The target is an HTH cro/C1-type domain-containing protein from an unclassified Bradyrhizobium.

Target sequence: MNKVQRIKSPSGEDMVVLSAADYERLVEAAEDQRDSEIAERSRKAIERGEIETLTSAEAKELLATKSPLAFWRNKRGLTQGALSKASGVAQGFISEIEAGNKPGTAATLKKLATVLKLTVDDLI

Starting antibody Fv, numbered sequentially along each chain: VH: QVQLQQSGAEVKKPGSSVKVSCKASGGTFRNGAISWVRQAPGQGLEWMGGIILWDGSTNYAQKFQGRVTITADESTSTAYMELSSLRSEDTAVYYCAQLMFSTDVDEYWGKGTLVTVSS VL: SYVLTQPPSASGTPGQRVAISCSGSNSNDDDSGFHWYQQLPGAAPKLLIYSNSNRGSGVPDRFSGSNSGTSASLAISRLQSEDEADYYCAALDGSDNTWVFGGGTKVTVL

Structure prediction before any mutation:
């Protein structure tokens, strides 16, 4: 706090000057905090019986994925077409959700979650 | 490979009820859904309702709401469809079909159960 | 309520292409796909096409499905005598999550 230099930008914004090493250290600490928070939420959910137990490799894949829907669908052994037939959700809509192009409505995610033996929260 | 064995043909009087069974063998019973579909003589297919096997949730066609009850017993791998307040127009073959939630879309059909409603 | 309309019959000679339409009474929303069933005489139905265009297990590639807007089509190329059957489309009614069958199309092979 007391070692940080403060300056004004040309537009009058308050700014802070940091070394590149200090900036990188703060970024790494923020990333480590986020990783710890995710691990703690997962541990508590397991203790409450709220999530299926995953291997270490699967847990890392789920944390890194941009599509929880694709992760769980593959873990259940379903193609997009098979999930579409089972849930009644259009196959193209499943594809758009997995690509990150559409968020899916709560009603749509509920249909998918029911087939996948999950909750809607598991797919967000 | 899943096989579905349905109960035998039945003759019923108007106003009574019928309960048709559908026993699954050769697969994981909890991993899928069972639908009940009927077909009157010389007519098309009509979806009556279904059950998601792992959580027991049911849904019914509006036409049958209040008259149909679909249940499942995991310990015997058997699903049931009960239709009450029978009328002559309920005379049909009643099929069960199980959709497996698997990589290949596997849907298995029973051979059907003829229910005849006559006075 | 949601209704699927099919022509009652279609016919062709061996080797021809036959197409069967399925028209939905409402807009097909993002929650629907079309499925097709074959019912041979005296048999239970069999899943032929699912989710518009995917062939079921063991279904020959001469069977194909497509959709456009509120409608779907099943095409049978290189028609064979064993294709003589009733064909049903099916879809989910997204308003109440109930399944609906079309009225069926009897295909006759001349």

All structures and outcomes here are computer predictions, and none has been measured.

The first trial changes light-chain Ser32 to Arg, which leaves predicted binding about the same. Both side chains only graze target Gly88 and Ala90. Nearby, light-chain Asp29 gains a salt bridge to target Lys111, to no clear benefit. The starting design remains the template, the best design so far and the base for the next mutation.

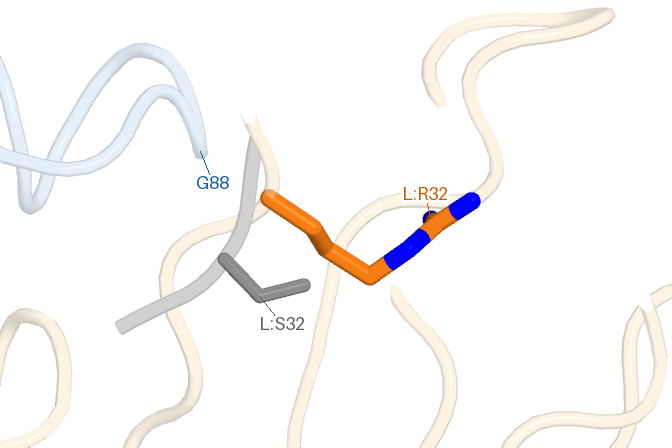
Light-chain Ser32 to Arg near target Gly88, with the old side chain in gray, the new one in orange and the target in blue. Dashes in these pictures mark polar contacts in a single prediction; the description keeps to bonds found in a majority of the models.

Trial 2 takes heavy-chain Asp55 to Ser and gives a large predicted loss. The model no longer places the antibody with confidence. Asp55 has no steady contact with the target in this template, so the contacts don't explain the drop.

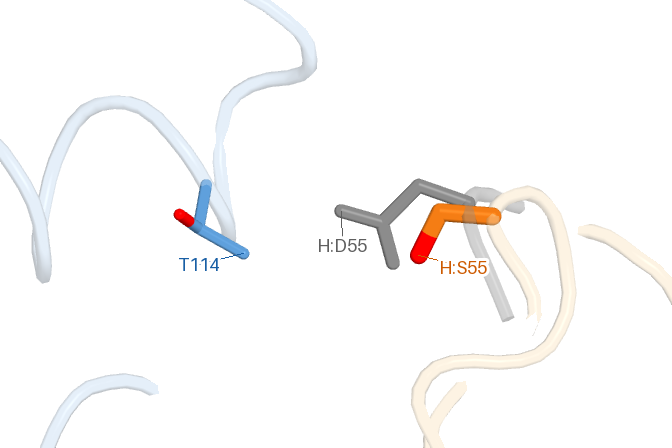
Heavy-chain Asp55 to Ser near target Thr114, overlaid on the template's pose.

Trial 3 combines light-chain Ser32 to Arg with light-chain Asn97 to Gln, and the pair is favored by the calculation. Asn97 hardly reaches target Lys111, whereas Gln, one carbon longer, packs against it. Arg32 still only skims the surface, and the Asp29 salt bridge reappears. In the heavy chain, Trp54 gains packing on target Leu116 and Ser102 a backbone hydrogen bond to target Thr79.

Since Arg32 alone made little difference, Gln97 probably matters, by itself or together with Arg32. This double mutant becomes the template.

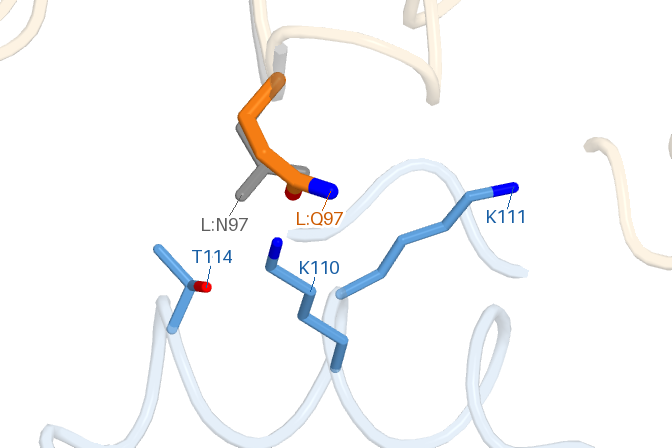
Light-chain Asn97 to Gln beside target Lys110, Lys111 and Thr114, with the old binder overlaid on the new pose.

In trial 4, heavy-chain Thr103 to Ser is computed to be unfavorable. Thr103, in CDR-H3, packs on target Thr79, while Ser, a methyl group smaller, makes a backbone hydrogen bond with target Gly77 instead. CDR-H2 shifts too: heavy-chain Trp54 leaves target Arg76 and Leu116 for Thr114, and heavy-chain Asp55 stops packing on target Lys117. That rearrangement may cost more than the methyl itself.

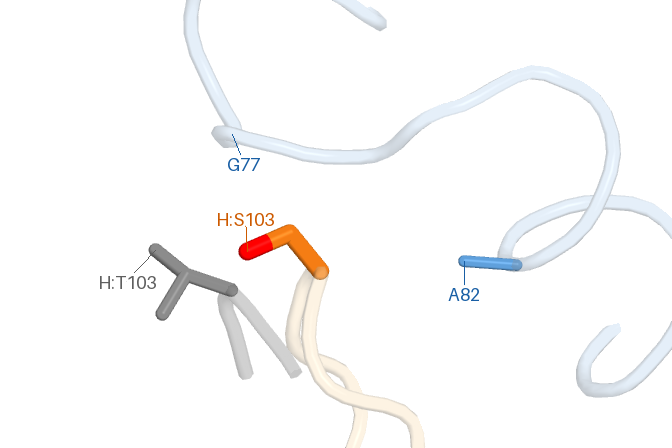
Heavy-chain Thr103 to Ser near target Gly77 and Ala82, with the old binder overlaid on the new pose.

Light-chain Ser51 to Pro, in trial 5, makes the antibody far less likely to bind, by the model. Ser51 hydrogen-bonds to target Ser84 and the backbone of target Gln91. Proline has no hydrogen to donate and merely packs on target Gly88, which probably explains much of the loss. Light-chain Arg32 also ends up close to the like charge of target Lys111, and heavy-chain Trp54 loses target Arg76 and Leu116.

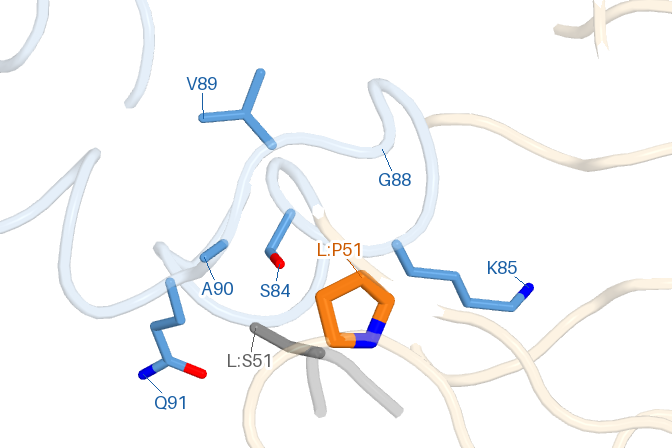
Light-chain Ser51 to Pro among target Ser84, Gly88 and Gln91.

Trial 6, light-chain Gly94 to Thr, is disfavored by the calculation. Gly94 brushes target Lys111, and Thr makes no lasting contact. A branched residue may restrict a CDR-L3 shape that glycine allows. As in trial 4, heavy-chain Trp54 moves from target Arg76 and Leu116 toward Thr114.

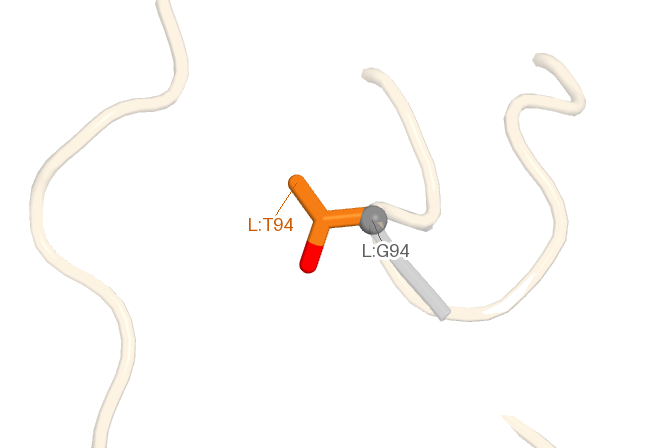
Light-chain Gly94 to Thr, with the old binder overlaid on the new pose and no target residue near enough to draw.

Trial 7 returns to heavy-chain Asp55 to Ser, this time for a predicted gain. In the current template, Asp55 packs on target Lys117 and forms a salt bridge with it, while Ser makes only glancing contact. An exposed salt bridge can be worth little, but the contacts don't show why removing it helps. The same mutation fared very badly in trial 2, so its effect appears to depend on the rest of the antibody. Ser55 joins the template.

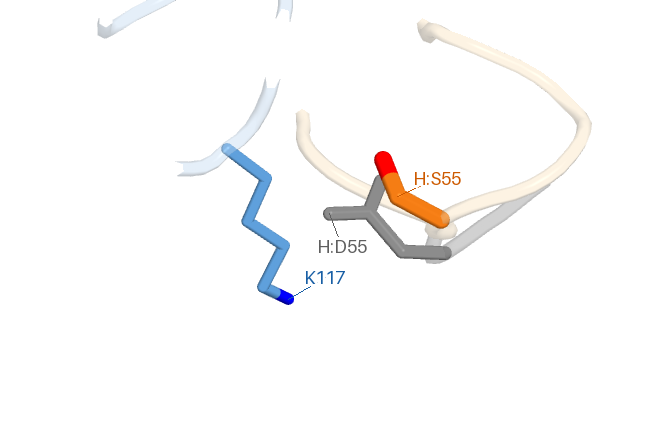
Heavy-chain Asp55 to Ser beside target Lys117.

Heavy-chain Thr103 to Ser comes back in trial 8 and is computed to be neutral. Thr103 now makes a backbone hydrogen bond to target Thr79, which Ser only grazes. This time CDR-H2 keeps its contacts, supporting the idea that the wider shift mattered in trial 4. The template keeps Thr.

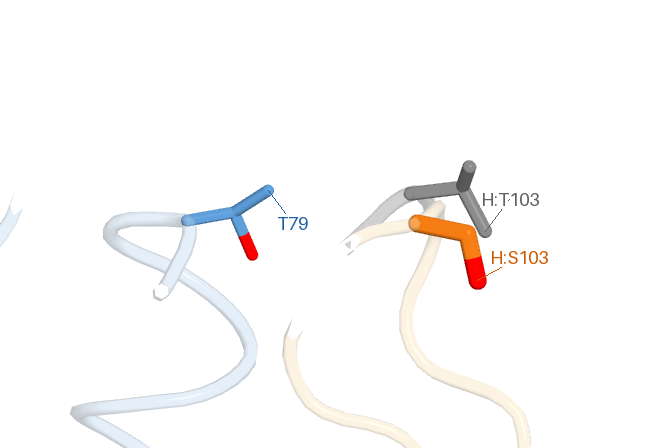
Heavy-chain Thr103 to Ser beside target Thr79.

With heavy-chain Phe101 to Met, trial 9 yields a design less likely to bind, by the model. Both residues pack on target Leu78 and Ala82, but the backbone hydrogen bond between Phe101 and target Thr79 disappears. The rigid ring may hold the loop in place better than a flexible methionine does.

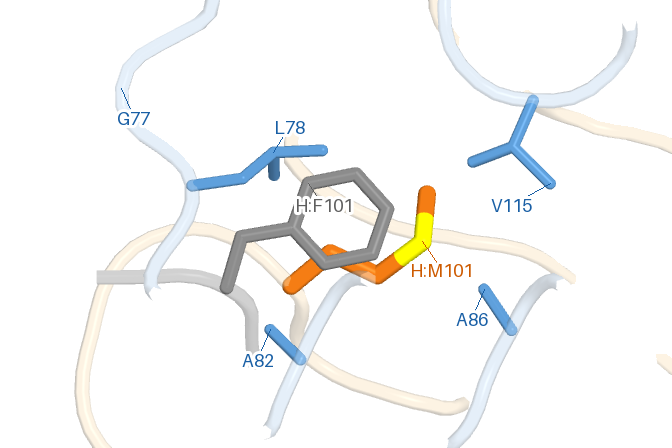
Heavy-chain Phe101 to Met against target Leu78 and Ala82.

Trial 10 pairs heavy-chain Thr103 to Ser with light-chain Tyr50 to Leu, for a large predicted loss. Ser103 lightly touches target Thr79 and Ala82. Tyr50, a framework residue, packs on target Gly81, and Leu packs on both Gly81 and Lys85. Its neighbors suffer, however: heavy-chain Val105 loses both of those target residues, and light-chain His35 loses its hydrogen bond to the Lys85 backbone.

Ser103 alone was neutral on this template, so suspicion falls on Leu50 or the combination. The tyrosine ring may help organize the residues around target Lys85.

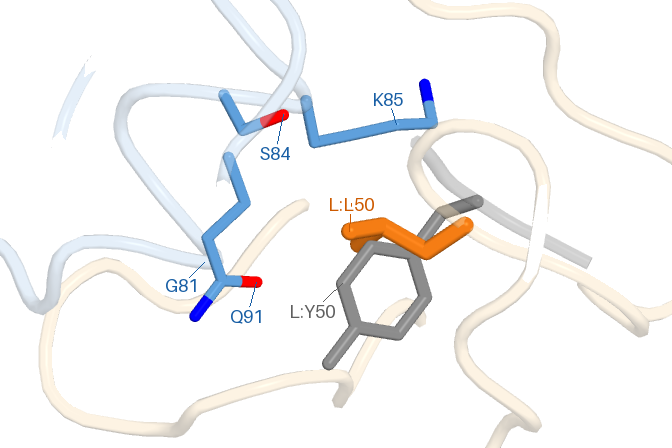
Light-chain Tyr50 to Leu near target Gly81 and Lys85.

Trial 11 makes heavy-chain Leu99 to Trp and light-chain His35 to Phe, and the calculation strongly disfavors the result. Leu99 packs on target Lys85 and Ala86, while His35 packs on Lys85 and hydrogen-bonds to its backbone. The mutant has no reliable pose. Trp may crowd the site, and the Phe ring cannot make that hydrogen bond, but the two effects can't be separated.

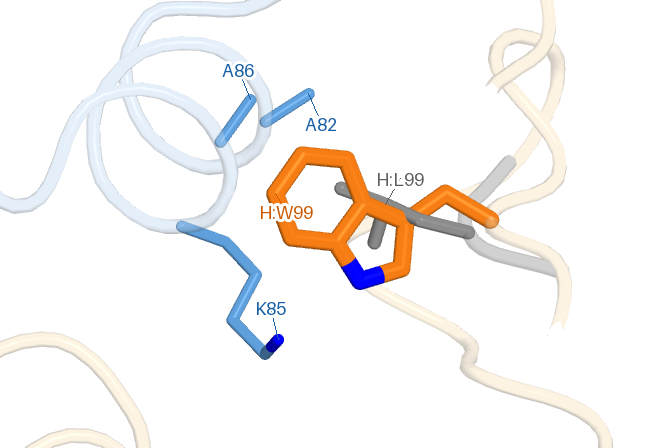
Heavy-chain Leu99 to Trp near target Lys85 and Ala86, overlaid on the template's pose.

After heavy-chain Trp54 to Phe in trial 12, the antibody is more likely to bind, by the model. Phe keeps the packing on target Arg76, Leu116 and Lys117, and neighboring heavy-chain Ser55 now packs on Lys117 too. Arginine and lysine have long hydrocarbon stems that suit an aromatic partner, and the smaller ring may let the loop settle closer. Phe54 is carried into the template.

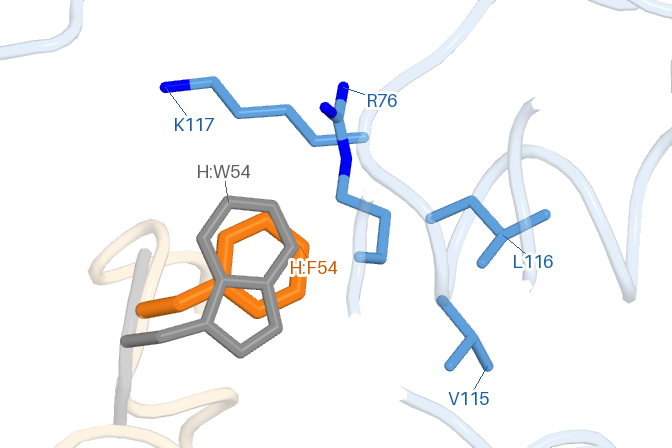
Heavy-chain Trp54 to Phe against target Arg76, Leu116 and Lys117.

Trial 13 changes light-chain Gly33 to Ala, with no clear predicted effect. The backbone hydrogen bond with target Gly88 survives, and the new methyl adds packing on the same residue. There seems to be room for it but little reward, and Gly stays.

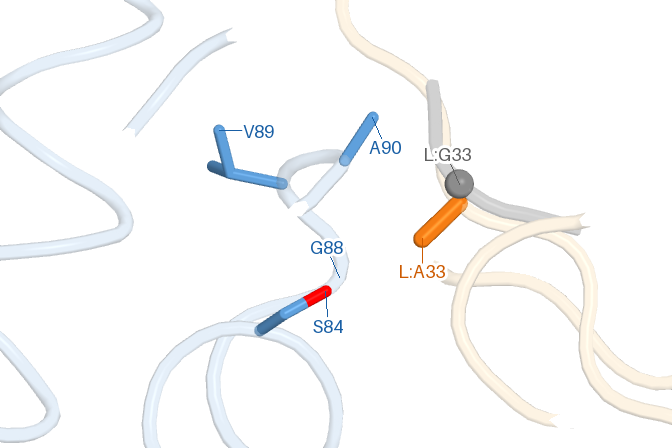
Light-chain Gly33 to Ala beside target Gly88.

In trial 14, heavy-chain Phe54 to Asp together with light-chain Leu92 to Tyr is computed to be very unfavorable. Phe54 rests on target Arg76, Leu116 and Lys117, and Leu92 on target Lys111. With both replaced, the model finds no convincing pose. Asp might seem a match for the positive charges, but it gives up the ring's nonpolar surface, and Tyr may be too bulky. Either could be responsible.

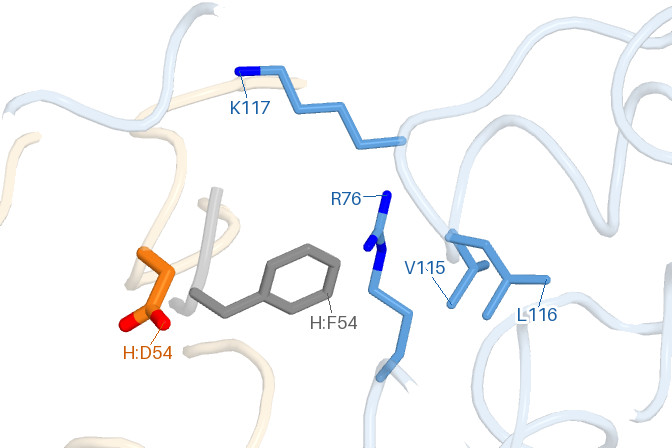
Heavy-chain Phe54 to Asp near target Arg76, Leu116 and Lys117, overlaid on the template's pose.

Light-chain Gln97 to Leu, in trial 15, comes out about even in the calculation. Gln packs on target Lys111 and hydrogen-bonds to target Thr114, whereas Leu packs on target Lys110 and Thr114. Heavy-chain Thr103 also loses its backbone bond to target Thr79. Reaching this patch may matter more than polarity. The template retains Gln.

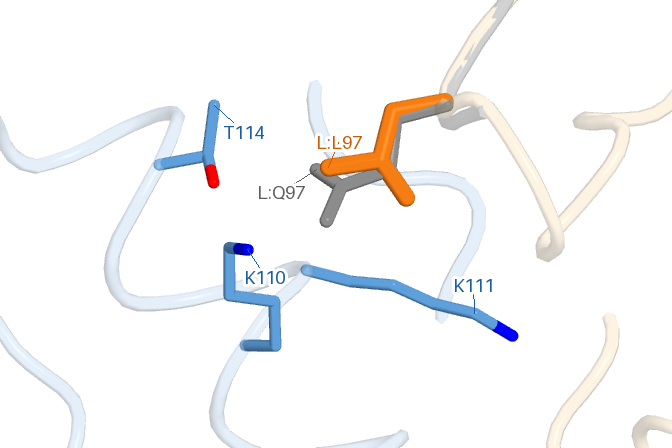
Light-chain Gln97 to Leu among target Lys110, Lys111 and Thr114.

Trial 16 takes heavy-chain Val105 to Lys, a predicted loss. Val packs on target Gly81 and Lys85, but Lys finds no stable contact, perhaps repelled by Lys85. Heavy-chain Asp104 and Asp106 gain backbone hydrogen bonds to that lysine, while light-chain Tyr37 and Leu47 lose their hold on it.

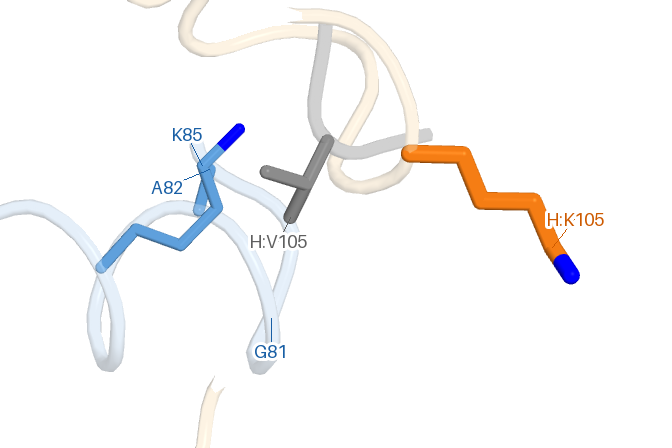
Heavy-chain Val105 to Lys near target Gly81 and Lys85.

Trial 17 combines heavy-chain Met100 to Asp with light-chain Gln97 to Leu and is disfavored by the calculation. Leu97 packs on target Lys110 and Thr114 as it did when it was neutral alone, which points to Asp100. Met100 only brushes target Ala82 and Asp has no steady contact, so the cost may lie in the shape or charge of CDR-H3.

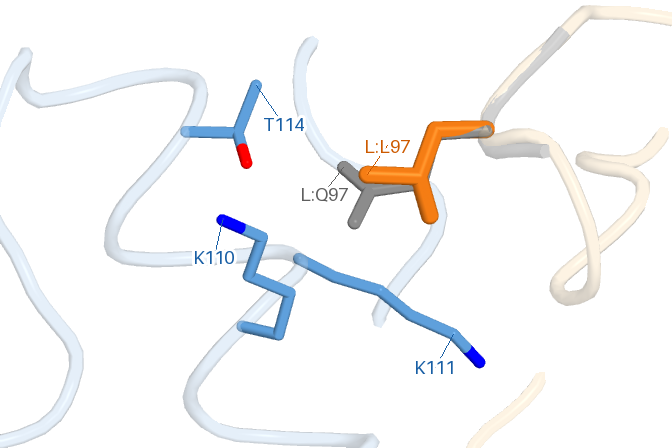
Light-chain Gln97 to Leu beside target Lys110, Lys111 and Thr114 in the double mutant.

The best design is the template from trial 12, carrying heavy-chain Trp54 to Phe and Asp55 to Ser, plus light-chain Ser32 to Arg and Asn97 to Gln. By the model, it has a confident interface and is far more likely to bind than the starting antibody.

Final sequence: VH: QVQLQQSGAEVKKPGSSVKVSCKASGGTFRNGAISWVRQAPGQGLEWMGGIILFSGSTNYAQKFQGRVTITADESTSTAYMELSSLRSEDTAVYYCAQLMFSTDVDEYWGKGTLVTVSS VL: SYVLTQPPSASGTPGQRVAISCSGSNSNDDDRGFHWYQQLPGAAPKLLIYSNSNRGSGVPDRFSGSNSGTSASLAISRLQSEDEADYYCAALDGSDQTWVFGGGTKVTVL

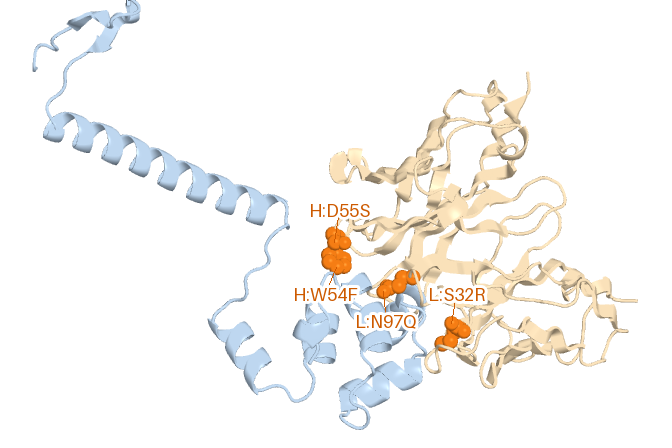
The final complex, with the target in pale blue, the antibody in pale orange and the mutated side chains as orange spheres.

Against this target, the predictions favor a binder that surrounds Lys85. Heavy-chain Leu99 and Val105 and light-chain Leu47 pack on it, heavy-chain Glu107 pairs with its charge, and light-chain His35 and Tyr37 supply hydrogen bonds. Close by, the calculation prefers aromatic rings at heavy-chain 101 and light-chain 50, and a small hydrogen-bonding residue at light-chain 51.

On target Arg76, Leu116 and Lys117, it favors Phe at heavy-chain 54, with Ser at 55 once the light-chain mutations are in place. Target Lys111 is met by light-chain Asp29, Asp31 and Leu92, and light-chain 97 does well with Gln or Leu reaching toward target Thr114.

The predictions argue against Pro at light-chain 51, Thr at light-chain 94, Lys at heavy-chain 105 and probably Asp at heavy-chain 100. They also discourage the paired changes that add bulk beside target Lys85 or Lys111 while removing a hydrogen bond or an aromatic ring.